Designing a minibinder against the phosphocarrier protein HPr

A methionine near the start of a helix stood at the centre of this site on HPr, a bacterial phosphocarrier protein. The binder facing it was a helical protein of 88 residues. All structures and outcomes described here came from a structural model and, though plausible, were not verified by experiment.

Target sequence: MVETTVVIKNKVGLHARPASMFVQTAARFQSQVQVLHGDKKANAKSIMGVLKLGAAPGDTLILRAEGEDAENAVNALAELIERKFDEEE

Starting binder: SNKEKAAIEAMLDRILELAADNGLLKELLKAMKSGDKKKAKKLLKKIVNNAEKEPKAAKELYLKNIDKIADFGTRFVKKVAEEEKAAQ

Modelled complex:
Amino acid sequence: MVETTVVIKNKVGLHARPASMFVQTAARFQSQVQVLHGDKKANAKSIMGVLKLGAAPGDTLILRAEGEDAENAVNALAELIERKFDEEE
Amino acid sequence: SNKEKAAIEAMLDRILELAADNGLLKELLKAMKSGDKKKAKKLLKKIVNNAEKEPKAAKELYLKNIDKIADFGTRFVKKVAEEEKAAQ
Repeated sequence: MVETTVVIKNKVGLHARPASMFVQTAARFQSQVQVLHGDKKANAKSIMGVLKLGAAPGDTLILRAEGEDAENAVNALAELIERKFDEEE
Repeated sequence: SNKEKAAIEAMLDRILELAADNGLLKELLKAMKSGDKKKAKKLLKKIVNNAEKEPKAAKELYLKNIDKIADFGTRFVKKVAEEEKAAQ
């Protein structure tokens, strides 16, 4: 199991296009990826799950992955968040 | 029934993945957020029909249930938006 903590930095959080990019990035990996936001958990490969997290700018998320490519999955998602989903906002 | 509701939710989740793949997710979520069920249904059909890699039997099932999927999706997205406002 690989785990890291990230902070949402884009202006709108995990909505529409950021949620799409997050899920599509997670889907590239074979590992199971879970996202935790407070008491909420979501499958990182489920758009409805990610939207339900209610992740807003400044919120802390825990990325937790299990599988052969778990470290790569967590690093790819953390990098996506760090570059603000390639948004100008 | 709980089983039917779970099935509709699973179908919506899959269609949202397909929408992300073909670039229609933002437009669909916008229509659902606004409560425009007619536009949401039209977009859902477009997404399903354009899903070349999705099995034919699955696409037929989605289309058979498209009204229920659109209704559930519209209510779901509006609830998410209301929760976001309450947290501000």

At the start, the binder's Glu9, Leu12, Asp13 and Leu16 on helix 1, with Phe72 and Phe76 on helix 4, surrounded the target's Met48. Binder helix 2 lay against the target's Ala16, Ser20, Ile47 and Leu51. Each design was made by editing the current lead, initially the starting binder, and was compared with it.

1. The first edit changed aspartate 13 to tyrosine in helix 1. The aspartate had hydrogen-bonded to the target's Ser46 and Met48 backbone while resting against that methionine. The edit was predicted to weaken binding greatly. No reliable placement of the binder emerged, but a bulky, neutral ring was probably a poor substitute for a carboxylate.

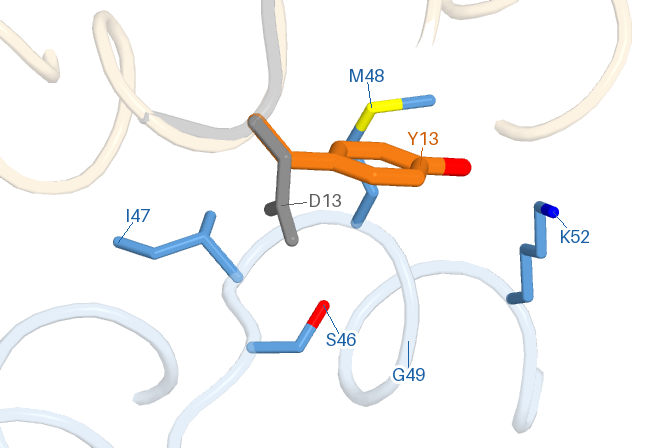
Aspartate 13 to tyrosine, overlaid on the earlier pose, with the old side chain gray, the new one orange and target residues including Ser46 and Met48 blue. Each close-up shows one of several predicted models, with close polar atoms joined by dashes; the description keeps to bonds found in a majority of the models.

2. Further along helix 1 came alanine 20 to aspartate. The alanine had touched the target's Gln24 and hydrogen-bonded to it through its own backbone. The modelled interaction got weaker. The new contacts were uncertain, though a charge in this close approach may have been costly to strip of water.

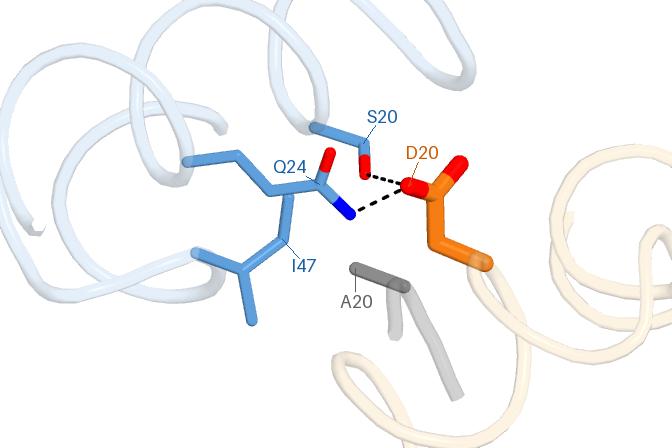
Alanine 20 to aspartate, with the target's Ser20, Gln24 and Ile47.

3. This design changed leucine 29 to tryptophan, where helix 2 had met the target's Ala16 and Leu51. It was predicted to impair binding. The complex could not be modelled with confidence; possibly the indole was too large for the space leucine had filled.

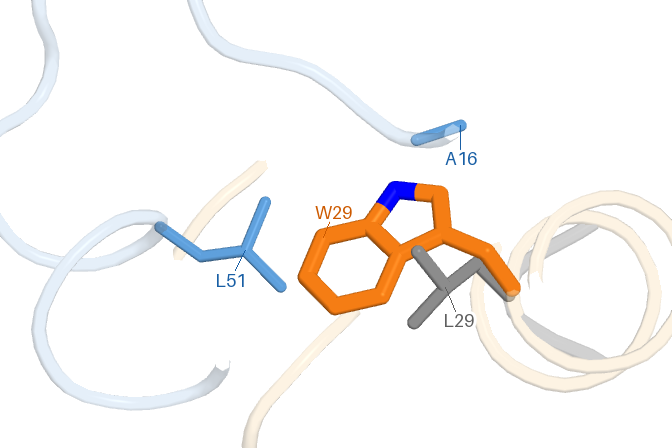
Leucine 29 to tryptophan, overlaid on the earlier pose, with the target's Ala16 and Leu51.

4. A turn earlier in helix 2, the edit of leucine 25 to valine replaced a residue that had leaned on the target's Ser20 and Ile47. Binding was predicted to weaken. The binder's position was left unresolved, but the shorter valine may have failed to reach the target.

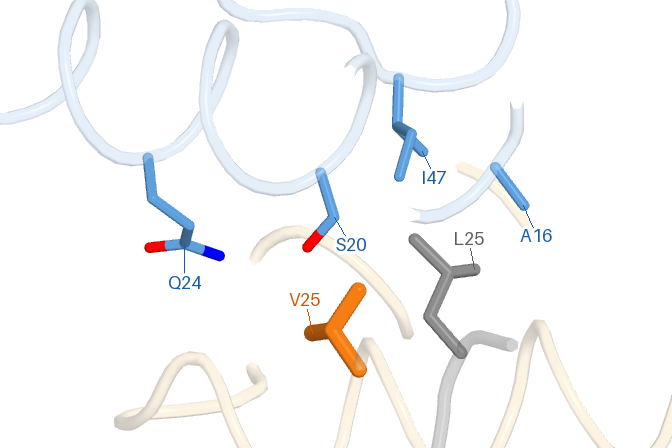
Leucine 25 to valine, with the target's Ala16, Ser20 and Ile47.

5. The same contact with the target's Ser20 and Ile47 was altered by changing leucine 25 to histidine. Again the modelled interaction got weaker, with no dependable structure to inspect. Together with valine, this suggested that the position needed both leucine's reach and its nonpolar character.

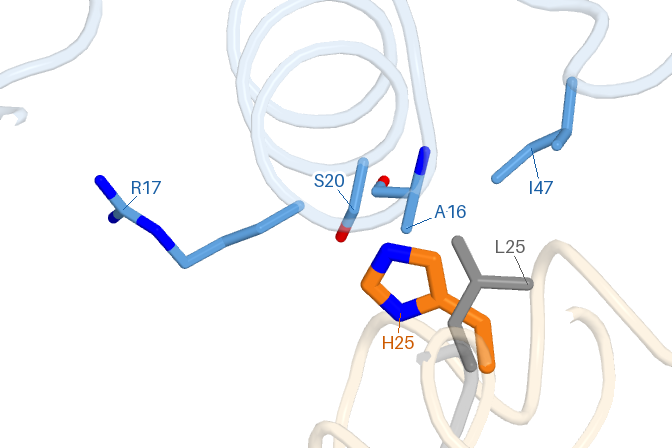
Leucine 25 to histidine, overlaid on the earlier pose, with the target's Ala16, Ser20 and Ile47.

6. Changing aspartate 13 to glutamate lengthened the acid that had bonded to the target's Ser46 and Met48 backbone. This was predicted to strengthen binding, and the design became the current lead. Glu13 kept those bonds, settled against Ser46 and also bonded to the backbone of the target's Ile47, although the binder's Glu9 lost its salt bridge to the target's Lys52. Backbone NH groups at the start of a helix lack partners within it, and the longer acid probably reached them better.

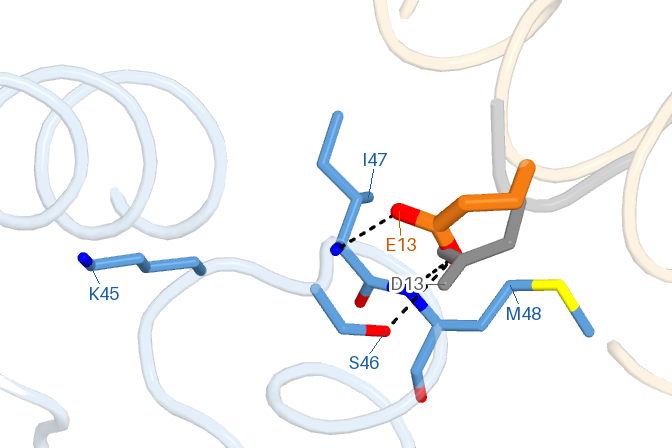
Aspartate 13 to glutamate, with the target's Ser46, Ile47 and Met48.

7. Helix 4 received two edits, valine 77 to phenylalanine and glutamate 84 to arginine. In the current lead, the valine had made no lasting target contact and the glutamate had only grazed the target's His15 and Gly54. The pair was predicted to improve binding, and both were carried forward. Phe77 reached the target's Leu51, Arg84 skimmed the target's Gly54, Ala55 and Ala56, and the binder's Lys33 gained packing and a hydrogen bond with the target's His15. Added nonpolar contact was a plausible cause, but neither edit was tested alone.

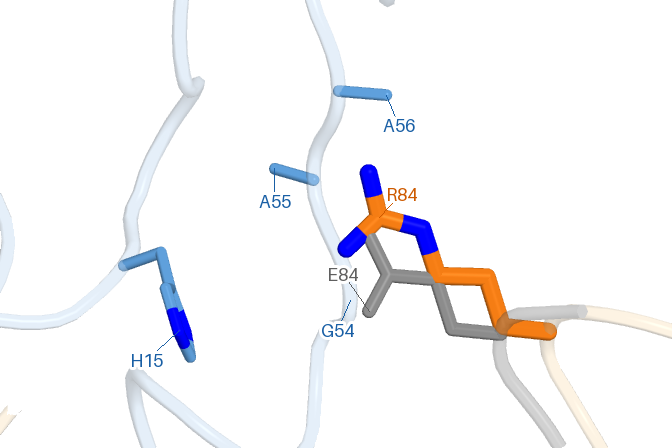
Glutamate 84 to arginine, with the target's His15, Gly54, Ala55 and Ala56.

8. Back on helix 1, the edit was glutamate 17 to leucine, at a position that had scarcely met the target's Ile47. The modelled interaction got much stronger, making this the current lead. Leu17 now packed against Ile47, while the binder's Lys33 lost its contacts with the target's His15. The gain likely came from replacing a charge beside a hydrophobic side chain with a group able to cover it.

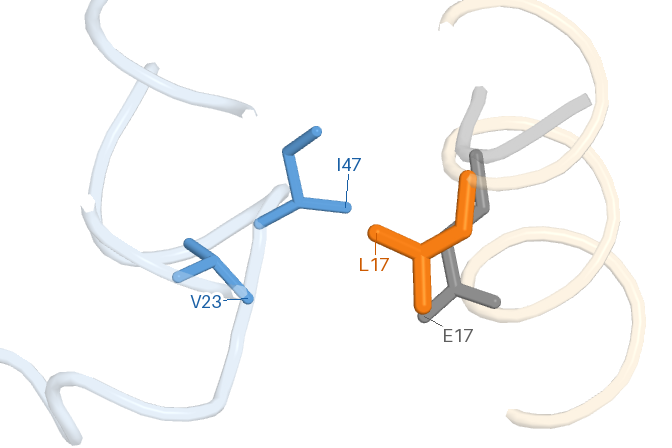
Glutamate 17 to leucine, with the target's Val23 and Ile47.

9. Changing glutamate 60 to lysine reversed a charge on helix 4 that had no consistent partner on the target. Predicted binding stayed about the same, and the edit was not kept. The lysine also found no partner, which probably explained the indifference.

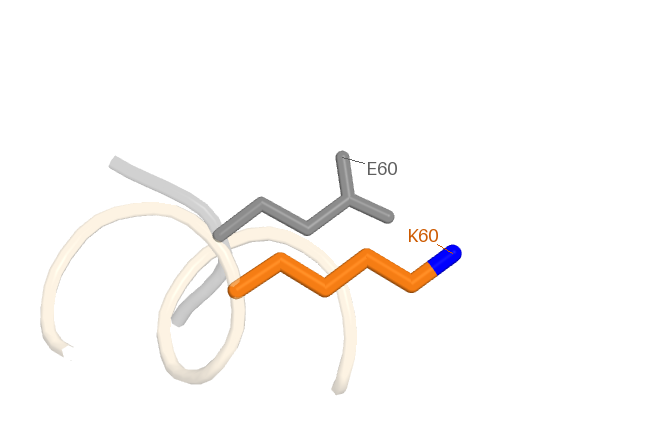
Glutamate 60 to lysine, with no target residue near enough to draw.

10. The next design changed valine 80 to glutamine, where helix 4 had rested on the target's Lys52. The edit was predicted to impair binding. Gln80 kept that contact and added a hydrogen bond to the backbone of the target's Leu51. A polar group gives up bonds to water on entering an interface, and the new bond may not have repaid that cost.

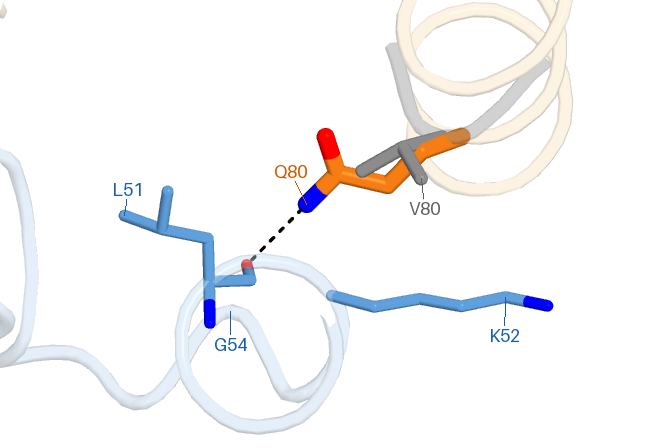
Valine 80 to glutamine, with the target's Leu51, Lys52 and Gly54.

11. This design combined aspartate 21 to leucine on helix 1 with phenylalanine 77 to leucine on helix 4. The aspartate had brushed the target's Gln24, while the ring by now lay against the target's Met48 and Leu51. Binding was predicted to weaken sharply. Leu21 remained marginal, Leu77 had no stable hold on the target, and the binder shifted. Losing the ring seemed the likelier cause, although the two edits were not separated.

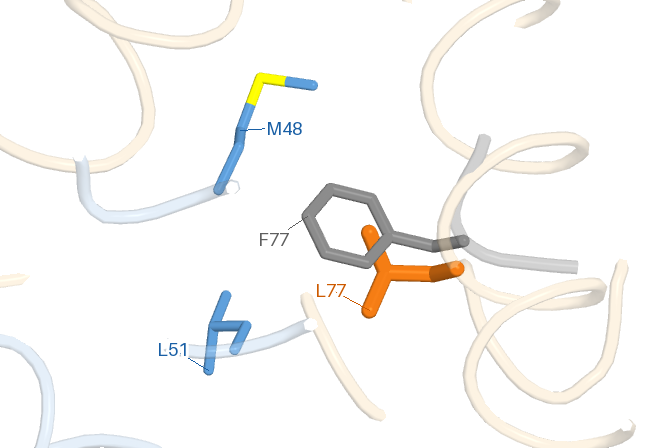
Phenylalanine 77 to leucine, with the target's Met48 and Leu51.

12. The edit of glutamate 13 to lysine replaced the acid bonded to the target's Ser46 and the backbone of Ile47 and Met48. The modelled interaction got weaker. Lys13 touched Ile47 and Met48 but made none of those bonds. The binder's Glu9 and Leu16 also left Met48, though its Leu17 gained contact with the target's Ser20. A positive amine cannot accept hydrogen bonds, so it presumably suited this helix end poorly.

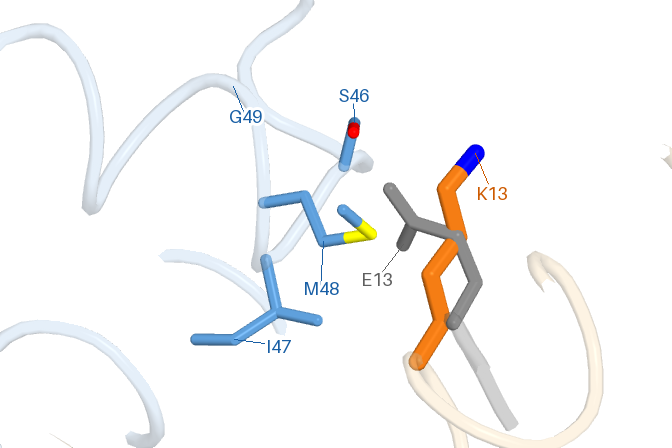
Glutamate 13 to lysine, with the target's Ser46, Ile47 and Met48.

13. Here glutamate 13 to glycine was paired with leucine 25 to valine. The glutamate had held the target's Ser46, Ile47 and Met48, and the leucine now sat against the target's Ala16. Together they were predicted to impair binding severely. Both new residues made only faint contact, and the binder's Leu16 and Phe72 lost their packing. New contacts elsewhere, including a salt bridge from the binder's Arg84 to the target's Asp59, did not compensate. Both edits may have contributed, since the valine alone had been unfavorable earlier.

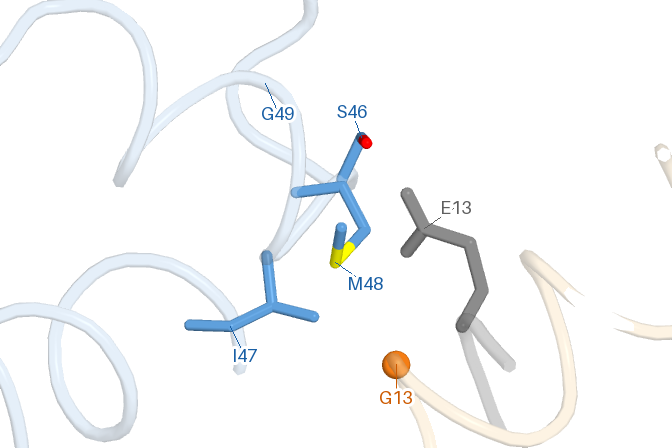
Glutamate 13 to glycine, with the target's Ser46, Ile47 and Met48.

14. Changing phenylalanine 77 to proline replaced the ring lying on the target's Met48 and Leu51. The modelled interaction got far weaker, and no trustworthy arrangement of the complex was found. Proline lacks both the ring's reach and a backbone NH, so it probably disturbed helix 4 as well as removing packing.

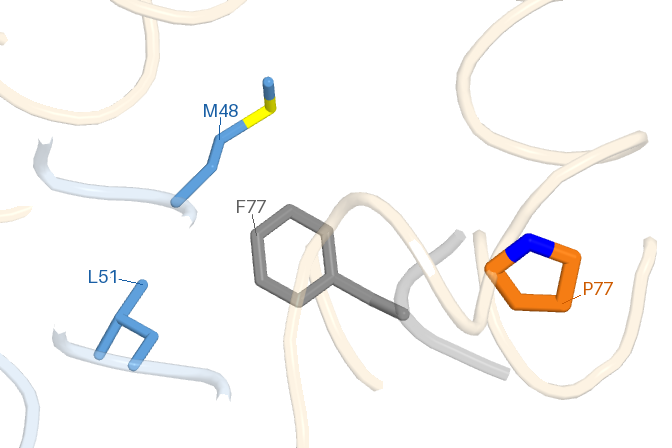
Phenylalanine 77 to proline, with the target's Met48 and Leu51.

15. On helix 1, leucine 16 to isoleucine altered a residue nestled against the target's Ile47 and Met48. This was predicted to weaken binding greatly. Ile16 retained only Ile47, the binder's Glu9 lost Met48, and its Glu13, though now touching Ile47, lost its bonds to the target backbone. Branching nearer the main chain may have nudged the helix out of position, despite the unchanged size.

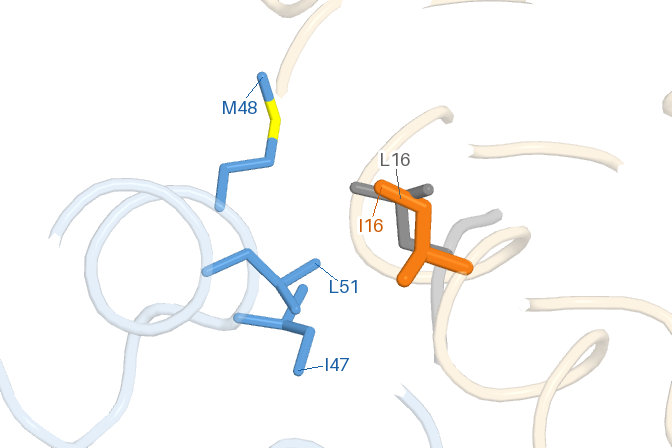
Leucine 16 to isoleucine, with the target's Ile47, Met48 and Leu51.

16. The edit of valine 80 to arginine returned to the helix 4 contact with the target's Lys52. It was predicted to impair binding by a large margin. Arg80 still touched Lys52 and hydrogen-bonded to the target backbone at Lys52 and Leu53, but it came close to the target's Lys40. Repulsion between positive charges likely added to the cost of polarity suggested by glutamine.

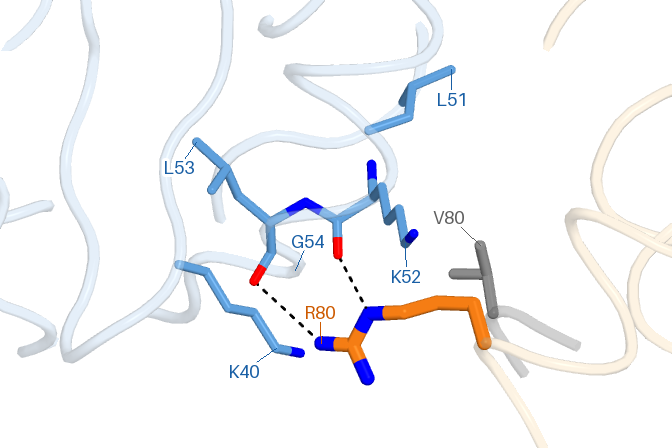
Valine 80 to arginine, with the target's Lys40, Lys52 and Leu53.

The best overall was design 8, predicted to bind far more strongly than the starting binder. It carried aspartate 13 to glutamate, glutamate 17 to leucine, valine 77 to phenylalanine and glutamate 84 to arginine.

Final binder: SNKEKAAIEAMLERILLLAADNGLLKELLKAMKSGDKKKAKKLLKKIVNNAEKEPKAAKELYLKNIDKIADFGTRFFKKVAEERKAAQ

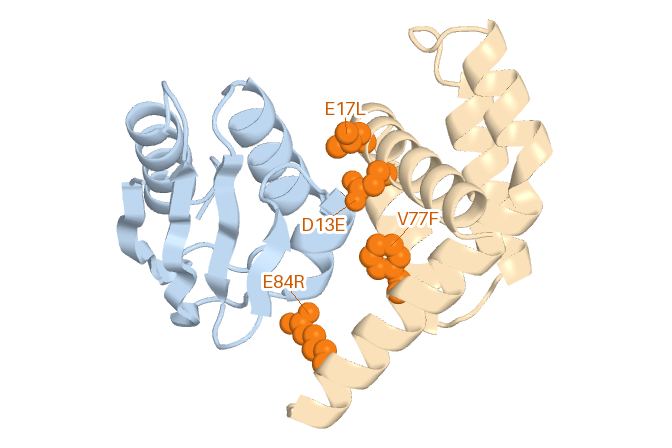
The final complex, with the target pale blue, the binder pale orange and side chains that differ from the start as orange spheres.

The predictions favored an acidic anchor set within a nonpolar surface. Glutamate at binder position 13 best served the target's Ser46 and the adjoining helix backbone. Around it, the binder's Leu12, Leu16, Leu17, Phe72, Phe76 and Phe77 covered the target's Ile47, Met48 and Leu51, with leucine much preferred to glutamate at 17. Leucines at binder positions 25 and 29 suited the surface near the target's Ala16, and a small nonpolar valine at 80 suited the flank of the target's Lys52.

The predictions disfavored losing the acid at binder position 13 or the ring at 77, isoleucine at 16, aspartate at 20, a shorter or more polar residue at 25, and a bulky ring at 29. At 80 they disfavored long polar side chains, especially a positive one, even when these added hydrogen bonds.